The binder, a nanobody, covers a surface of the U6 snRNA-associated Sm-like protein LSm6 that is built mostly from β-strands, with aromatic and small nonpolar side chains lying among charged ones. Every structure and outcome here is a computer model's estimate, and none was measured at the bench.

The target sequence: MSLRKQTPSDFLKQIIGRPVVVKLNSGVDYRGVLACLDGYMNIALEQTEEYVNGQLKNKYGDAFIRGNNVLYISTQKRRM

The starting nanobody: QVQLVESGGGLVQAGGSLRLSCAASESTSSIETMGWFRQAPGPEREFVATIIWSDGSTYYRNSVKGRFTISRDNAKNTVYLQMNNMKPEDTAVYYCAAARRGRGSPYAPFIYWGQGTQVTVSS

Predicted complex (target, then binder):
Amino acid sequence: MSLRKQTPSDFLKQIIGRPVVVKLNSGVDYRGVLACLDGYMNIALEQTEEYVNGQLKNKYGDAFIRGNNVLYISTQKRRM
Amino acid sequence: QVQLVESGGGLVQAGGSLRLSCAASESTSSIETMGWFRQAPGPEREFVATIIWSDGSTYYRNSVKGRFTISRDNAKNTVYLQMNNMKPEDTAVYYCAAARRGRGSPYAPFIYWGQGTQVTVSS
Repeated sequence: MSLRKQTPSDFLKQIIGRPVVVKLNSGVDYRGVLACLDGYMNIALEQTEEYVNGQLKNKYGDAFIRGNNVLYISTQKRRM
Repeated sequence: QVQLVESGGGLVQAGGSLRLSCAASESTSSIETMGWFRQAPGPEREFVATIIWSDGSTYYRNSVKGRFTISRDNAKNTVYLQMNNMKPEDTAVYYCAAARRGRGSPYAPFIYWGQGTQVTVSS
């Protein structure tokens, strides 16, 4: 989509406050509520859980993730 | 090991300003970022702002952008939160927090917490 392509900033505004999955380049997932995200994928998460190979490994509270190792961020939706 | 001491909380009128300070009692060499969270009655604790210790980059909760400014003084191991144009919804206990740098990981959990300082905004 040309002109007005969604920038990372535009996407961030839509998903702040939502449950998300943060996938790292290492393959580790962090799930939590997105508190802050910038265009370089630096992230503040609340109520954070760490998953490795689909298995919950740790429950953290609040955390910061440096964006240089973030592969992607996606919203987390549960089925009804 | 790092102890955090907040100060500067109090009562302020809506539209007013208040400045919080948080001093680390020891070296911040292991700290990735220091910042502020807040807890109002009822809702869970929420992120407010943080500053990256190594390069000074700042991050804010959307609802405080343009009103709050986080800054630091490296010589004093201190962060500040300047809160302007305050609103009743900013009323909360404000906690200073620090995230320890992860070894080989981009993940930095906030594991050091102050005792909190009350901020009350009267309407």

Residues are numbered sequentially along each chain, not by an antibody scheme. The model cannot place the starting design on the target with confidence.

## Y107→L

The first mutant replaces a tyrosine in CDR3 with leucine. Without a reliable starting pose, the tyrosine has no contacts to assign. Predicted binding is far stronger, and this becomes the current lead. L107 lies against target Y30, Y60, A63 and I65, a hydrophobic patch that probably suits a compact aliphatic side chain better than a large ring with a polar tip.

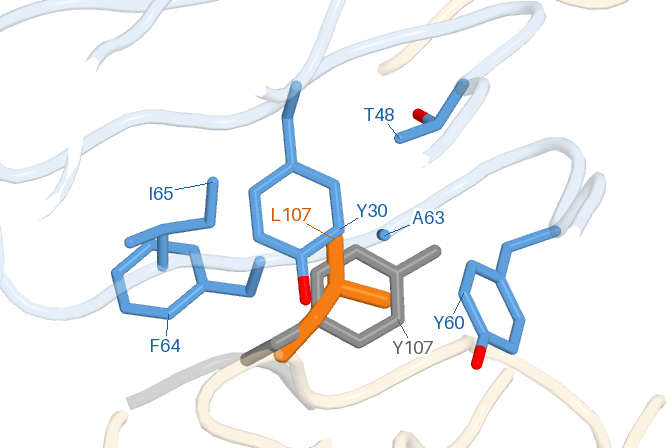
Y107→L, with the old side chain gray, the new one orange, and target residues including Y30, Y60, A63 and I65 blue. The close-ups each come from a single predicted structure, whose polar contacts are dashed; a bond that most other predictions lack is treated as absent in the text.

## F110→S

In CDR3, F110 makes a backbone-to-backbone hydrogen bond with target D62 and rests on D62, A63 and F64. With serine there, the design ranks far worse. It no longer has a dependable pose, suggesting that the ring's packing helps hold the loop in place.

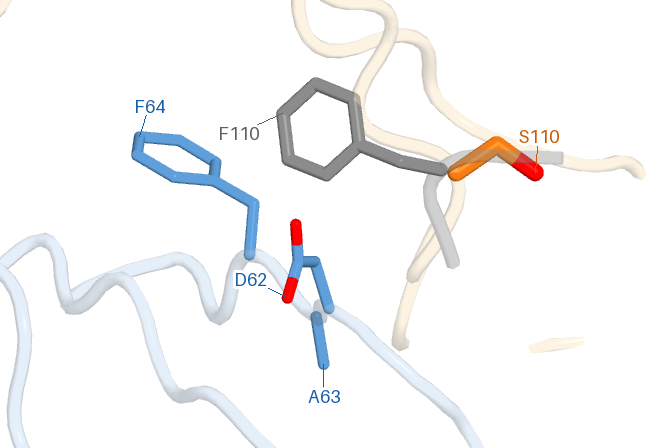
F110→S beside target D62, A63 and F64.

## A108→L

A108, also in CDR3, meets the target only through a main-chain hydrogen bond with F64. The leucine mutant is predicted to bind better and is carried forward. L108 keeps the bond and adds packing against F64. That nonpolar contact apparently outweighs two losses: binder E32's salt bridge to target R66 and binder T33's contact with F64.

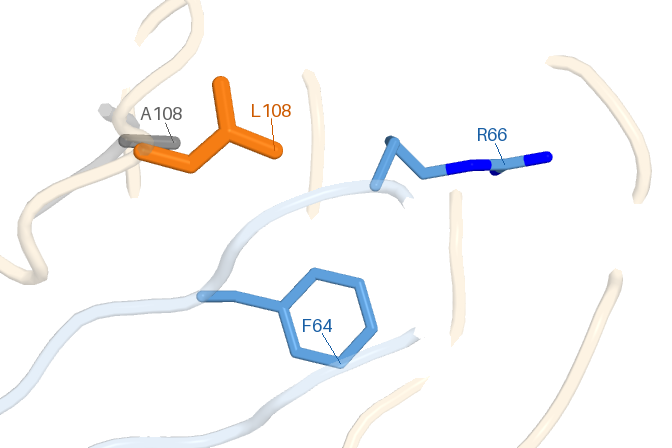
A108→L with target F64 and R66.

## P109→Y

Tyrosine replaces the CDR3 proline that leans on target Y60. By the model, this mutant is less likely to bind. Y109 still touches Y60, but binder E44 loses its hydrogen bond to target Q47. Proline may set a loop shape that tyrosine holds less well.

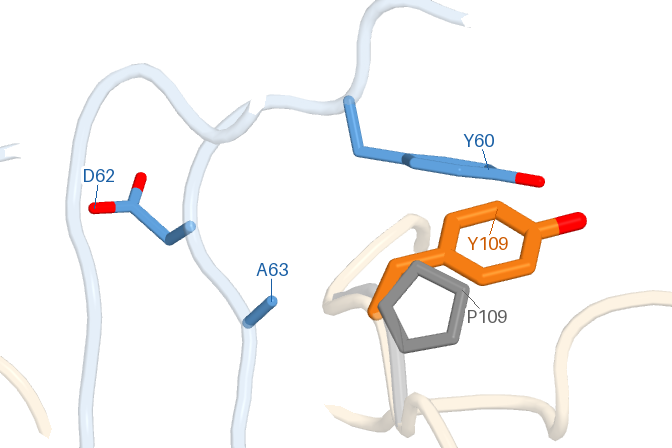
P109→Y near target Y60, D62 and A63.

## P109→G

The same proline, against target Y60, now becomes glycine. Predicted binding is far weaker, and the model finds no convincing placement. Glycine removes the side chain and frees the backbone, which plausibly unsettles the neighbouring contacts.

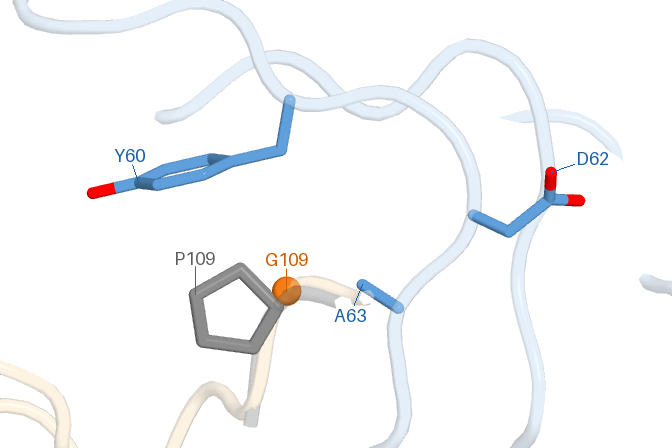
P109→G near target Y60, D62 and A63.

## Y59→N

Over in CDR2, Y59 lies across target D38, N42 and F64 and hydrogen-bonds to N42. Asparagine here ranks far worse. N59 touches only target C36 and D38. Binder T50 and D55 lose their respective contacts with target F64 and R66, while binder T33 and E32 regain theirs. The shorter side chain probably cannot span the patch, letting the nanobody shift.

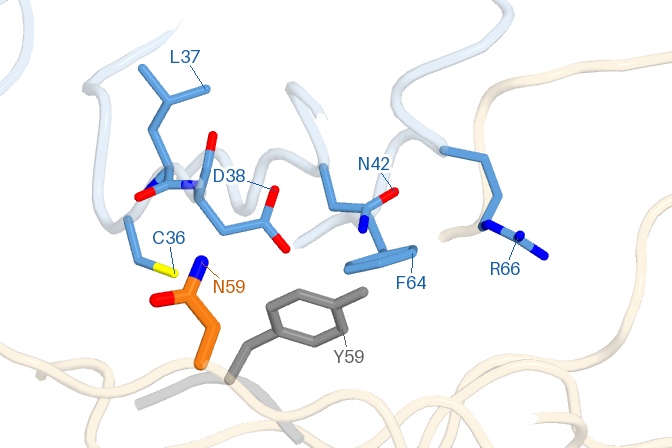
Y59→N among target residues including C36, D38, N42 and F64.

## G102→L

G102 in CDR3 has no consistent contact with the target. With leucine in its place, the design is expected to be a stronger binder, and it becomes the current lead. L102 reaches target Y60, likely extending the nonpolar cover that binder L107 and P109 already give that ring.

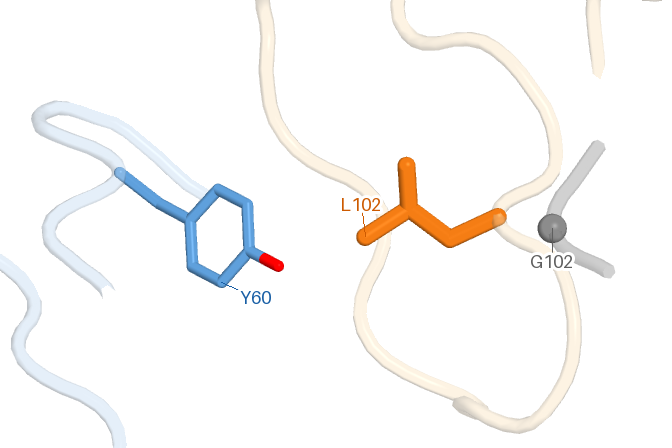
G102→L with target Y60.

## F110→P

Proline takes the place of F110, which pairs with the backbone of target D62 and contacts D62, A63 and F64. The mutant is predicted to bind far worse, with no trustworthy pose. Proline lacks both the aromatic ring and a backbone NH, so it may disrupt packing and pairing together.

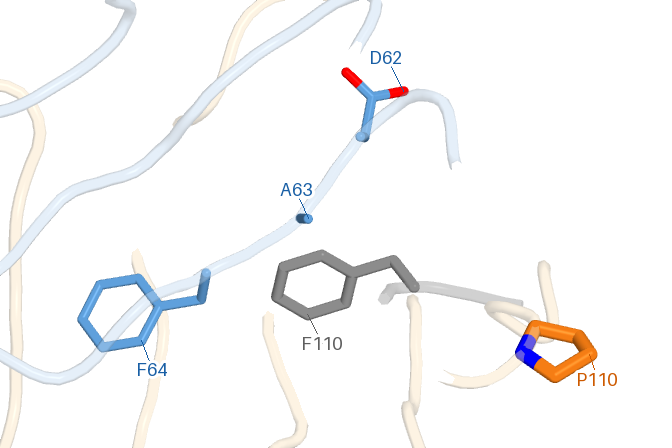
F110→P, laid onto the earlier design's pose, with target D62, A63 and F64.

## L108→Y

L108 bonds to the backbone of target F64 and packs against that residue. Changing it to tyrosine makes predicted binding far weaker. Y108 keeps both interactions and reaches target R66. Binder F47 gains a backbone hydrogen bond to target E46, and binder Y59 gains contacts with target D38 and N42. These gains don't explain the drop, though the ring may be too bulky here.

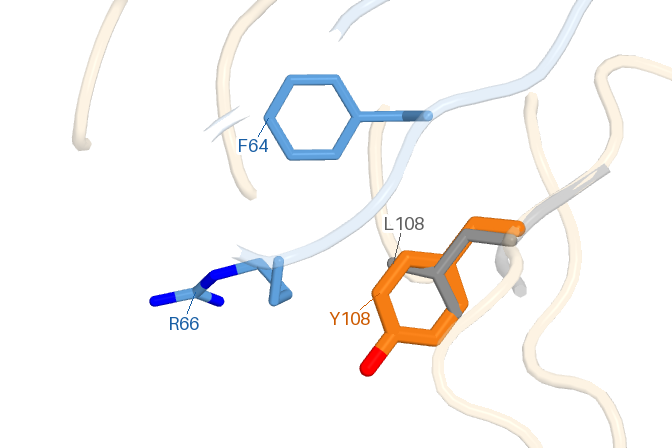
L108→Y with target F64 and R66.

## P109→L

This mutant puts leucine where P109 meets target Y60. It ranks far worse than the current lead. The Y60 contact survives, and binder F47 gains one with target F64, so the cost may lie in losing proline's backbone constraint.

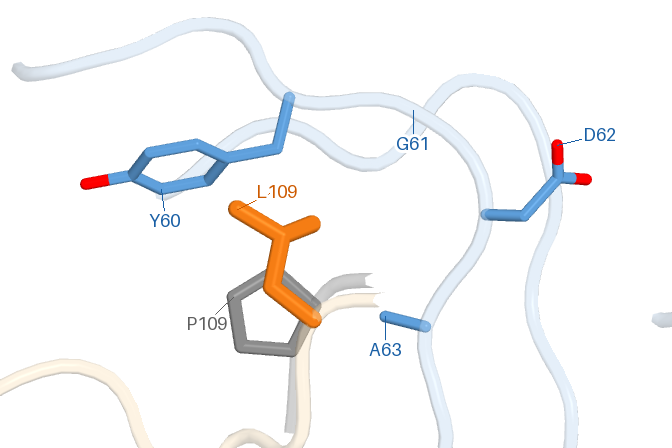
P109→L alongside target Y60, G61, D62 and A63.

## F110→Y

This change adds a hydroxyl to F110, whose ring sits over target D62, A63 and F64. Predicted binding is about the same, and the current lead keeps phenylalanine. Y110 preserves the packing and the backbone bond to D62, so the ring seems to matter and the hydroxyl to add little.

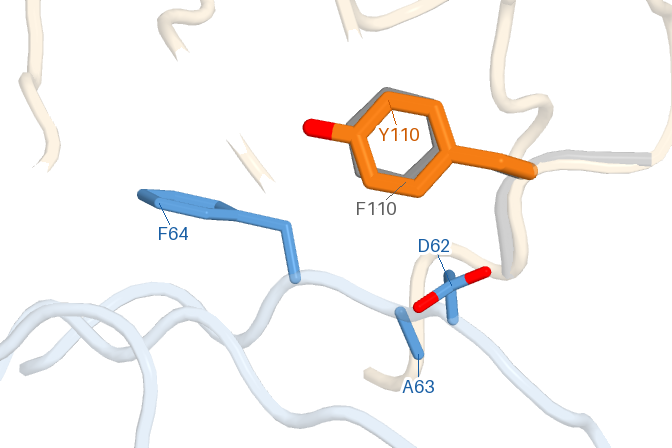
F110→Y beside target D62, A63 and F64.

## L107→F

In the current lead, L107 nestles among target Y30, T48, Y60, A63 and I65. The phenylalanine mutant is expected to be a weaker binder. F107 touches the same residues, but binder L102 leaves target Y60 and binder S105 loses its hydrogen bond to target Y30. The larger ring probably displaces the surrounding loop.

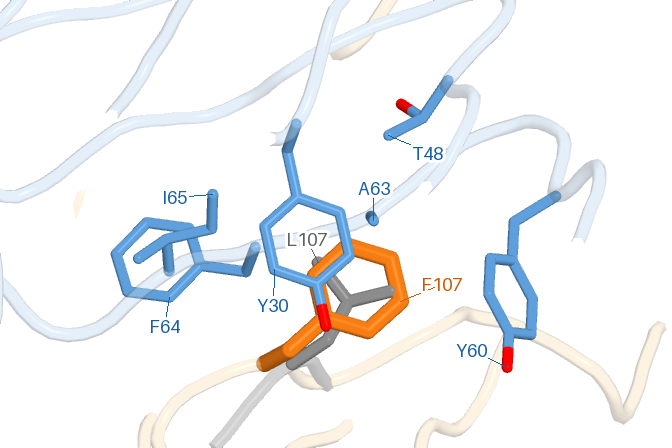
L107→F among target Y30, T48, Y60, A63, F64 and I65.

## Y59→S

Y59, now resting on target N42 and F64, becomes serine. The design ranks worse. S59 hydrogen-bonds to target D38 and still touches F64, but no longer N42, and binder W113 comes away from target D62. As with asparagine, a small polar group seems a poor substitute for tyrosine's broad face.

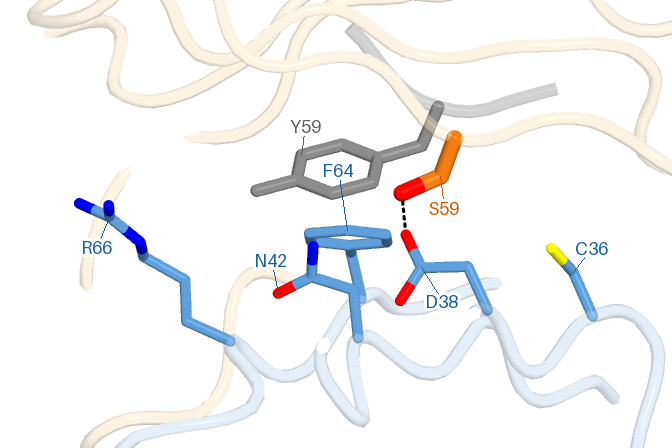
Y59→S with target residues including D38, N42 and F64.

## I52→T

I52 in CDR2 lies against target R66, and threonine makes the position smaller and more polar. The model rates this mutant less likely to bind. T52 trades the packing for a hydrogen bond to R66, and binder T50 loses touch with target F64. A bond that must compete with water may not repay the lost nonpolar contact.

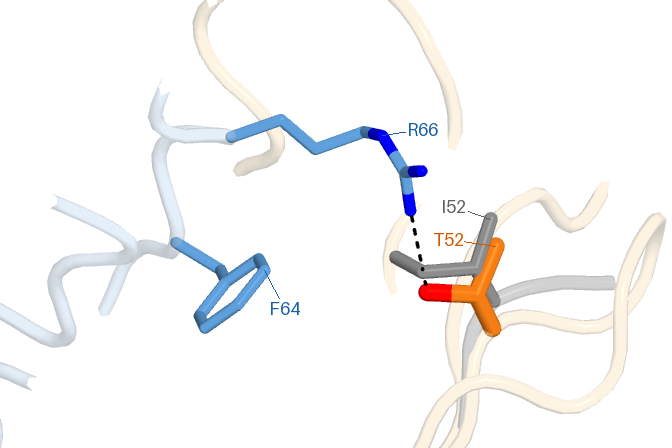
I52→T with target F64 and R66.

## P109→I

Isoleucine is tried in place of P109, next to target Y60. This design is predicted to bind far worse. I109 still meets Y60, so the contacts offer no explanation. Together with tyrosine, glycine and leucine, it points to a need for proline's geometry.

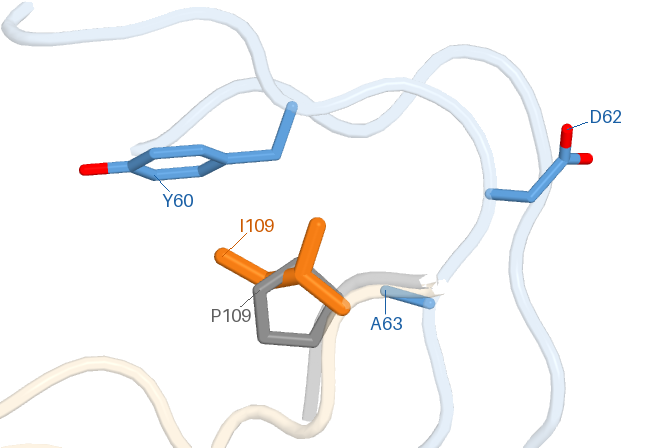
P109→I near target Y60, D62 and A63.

## L108→F

Phenylalanine replaces L108, the backbone partner and packing neighbour of target F64. Predicted binding is weaker. F108 retains those interactions and adds target R66, while binder E32 forms a salt bridge with R66 and binder Y59 touches target D38. As with tyrosine, the added contacts don't account for the result, and the ring may simply fit less comfortably.

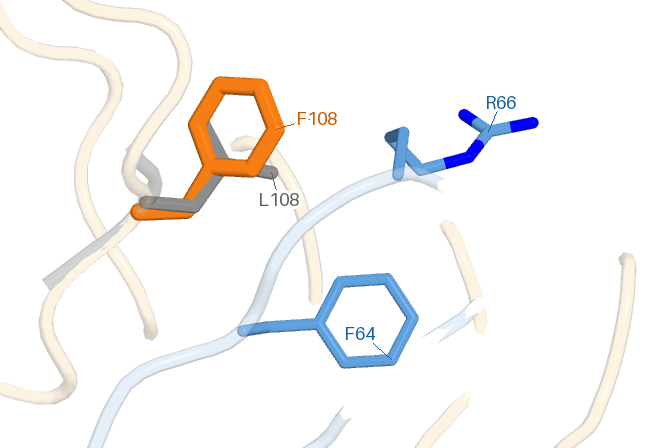
L108→F with target F64 and R66.

## L108→V

The same leucine on target F64 is shortened to valine. The mutant ranks worse. V108 keeps the bond and the packing, but binder F110 loses target F64 and binder I52 loses target R66. Binder F47 picks up target A35 and E46, and binder Y59 picks up target D38. The short, β-branched side chain seems to reseat the interface less favorably.

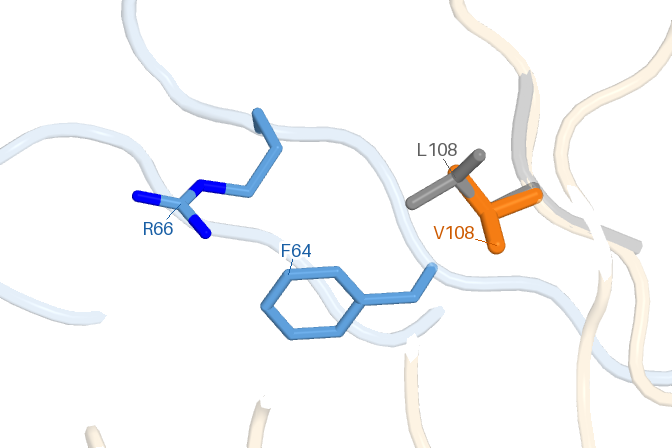
L108→V with target F64 and R66.

## P106→L

P106 in CDR3 contacts target L24 and N69. Leucine leaves the ranking essentially unchanged and is not carried forward. L106 touches the same residues, suggesting that either nonpolar side chain serves here.

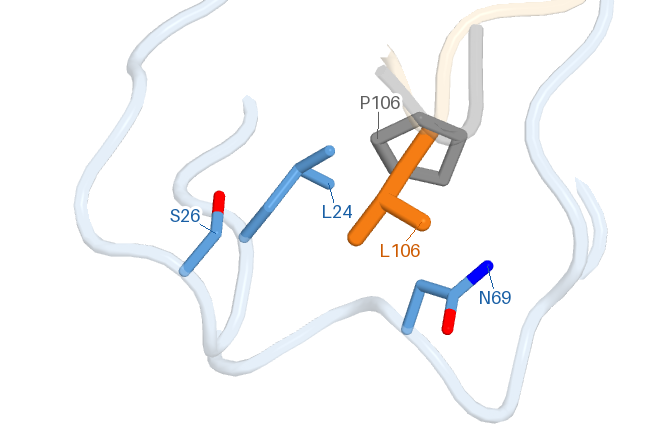
P106→L near target L24, S26 and N69.

## T50→Y

T50 in CDR2, which sits against target F64, becomes tyrosine. By the model, the mutant is far less likely to bind. Y50 touches target A44 and F64, and binder Y59 gains contacts with target D38 and N42, but binder F47 loses A44. The large ring probably crowds that framework residue out of its place.

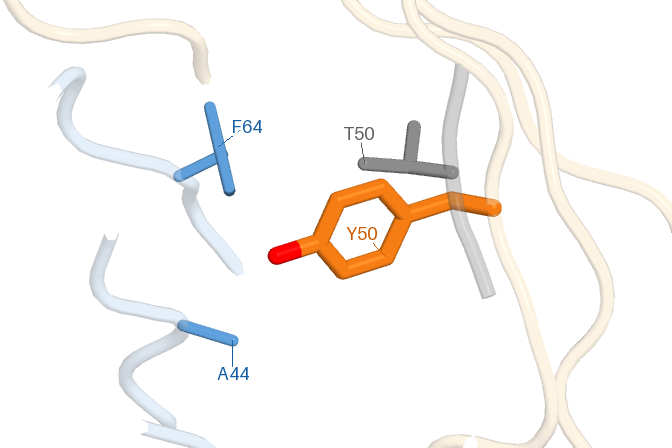
T50→Y with target A44 and F64.

## What the predictions favor

The best design carries Y107→L, A108→L and G102→L. It ranks far better than the start, and its interface is modelled with confidence.

Its sequence: QVQLVESGGGLVQAGGSLRLSCAASESTSSIETMGWFRQAPGPEREFVATIIWSDGSTYYRNSVKGRFTISRDNAKNTVYLQMNNMKPEDTAVYYCAAARRLRGSPLLPFIYWGQGTQVTVSS

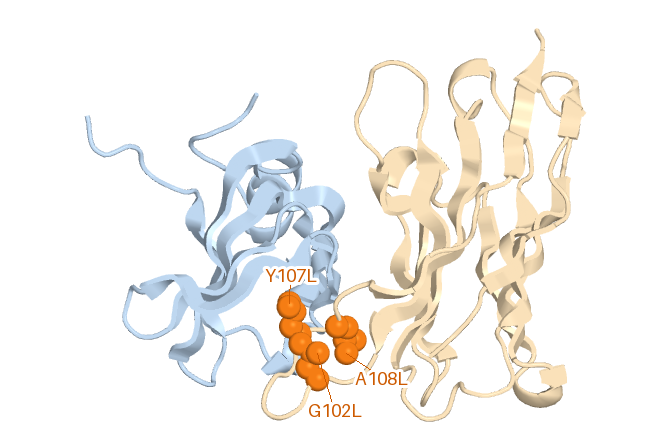
The final complex, with the target pale blue, the binder pale orange, and the side chains changed by G102→L, Y107→L and A108→L as orange spheres.

The predictions favor a CDR3 that pairs its backbone with target D62 and F64 while covering the nearby nonpolar surface. On the binder, that means leucine at 107 for the patch around target Y30 and I65, leucine at 108 against target F64, and leucine at 102 on target Y60. Binder position 109 does best with proline, and 110 with an aromatic ring, either phenylalanine or tyrosine. Position 106 accepts proline or leucine.

In CDR2, the model prefers tyrosine at 59, nonpolar isoleucine at 52 and small threonine at 50. Salt bridges from binder R45 to target D62 and from binder D55 to target R66 support the modelled interface, as does framework packing by binder F37, F47 and W113, though none of these positions is varied.

The predictions argue against aromatic rings at binder 107 and 108, tyrosine at 50, shorter side chains at 108, small polar residues at 52 and 59, and removing the proline at 109 or the aromatic ring at 110. On this surface they favor side chains of fitting size and shape, and added contacts alone are a poor guide to predicted binding.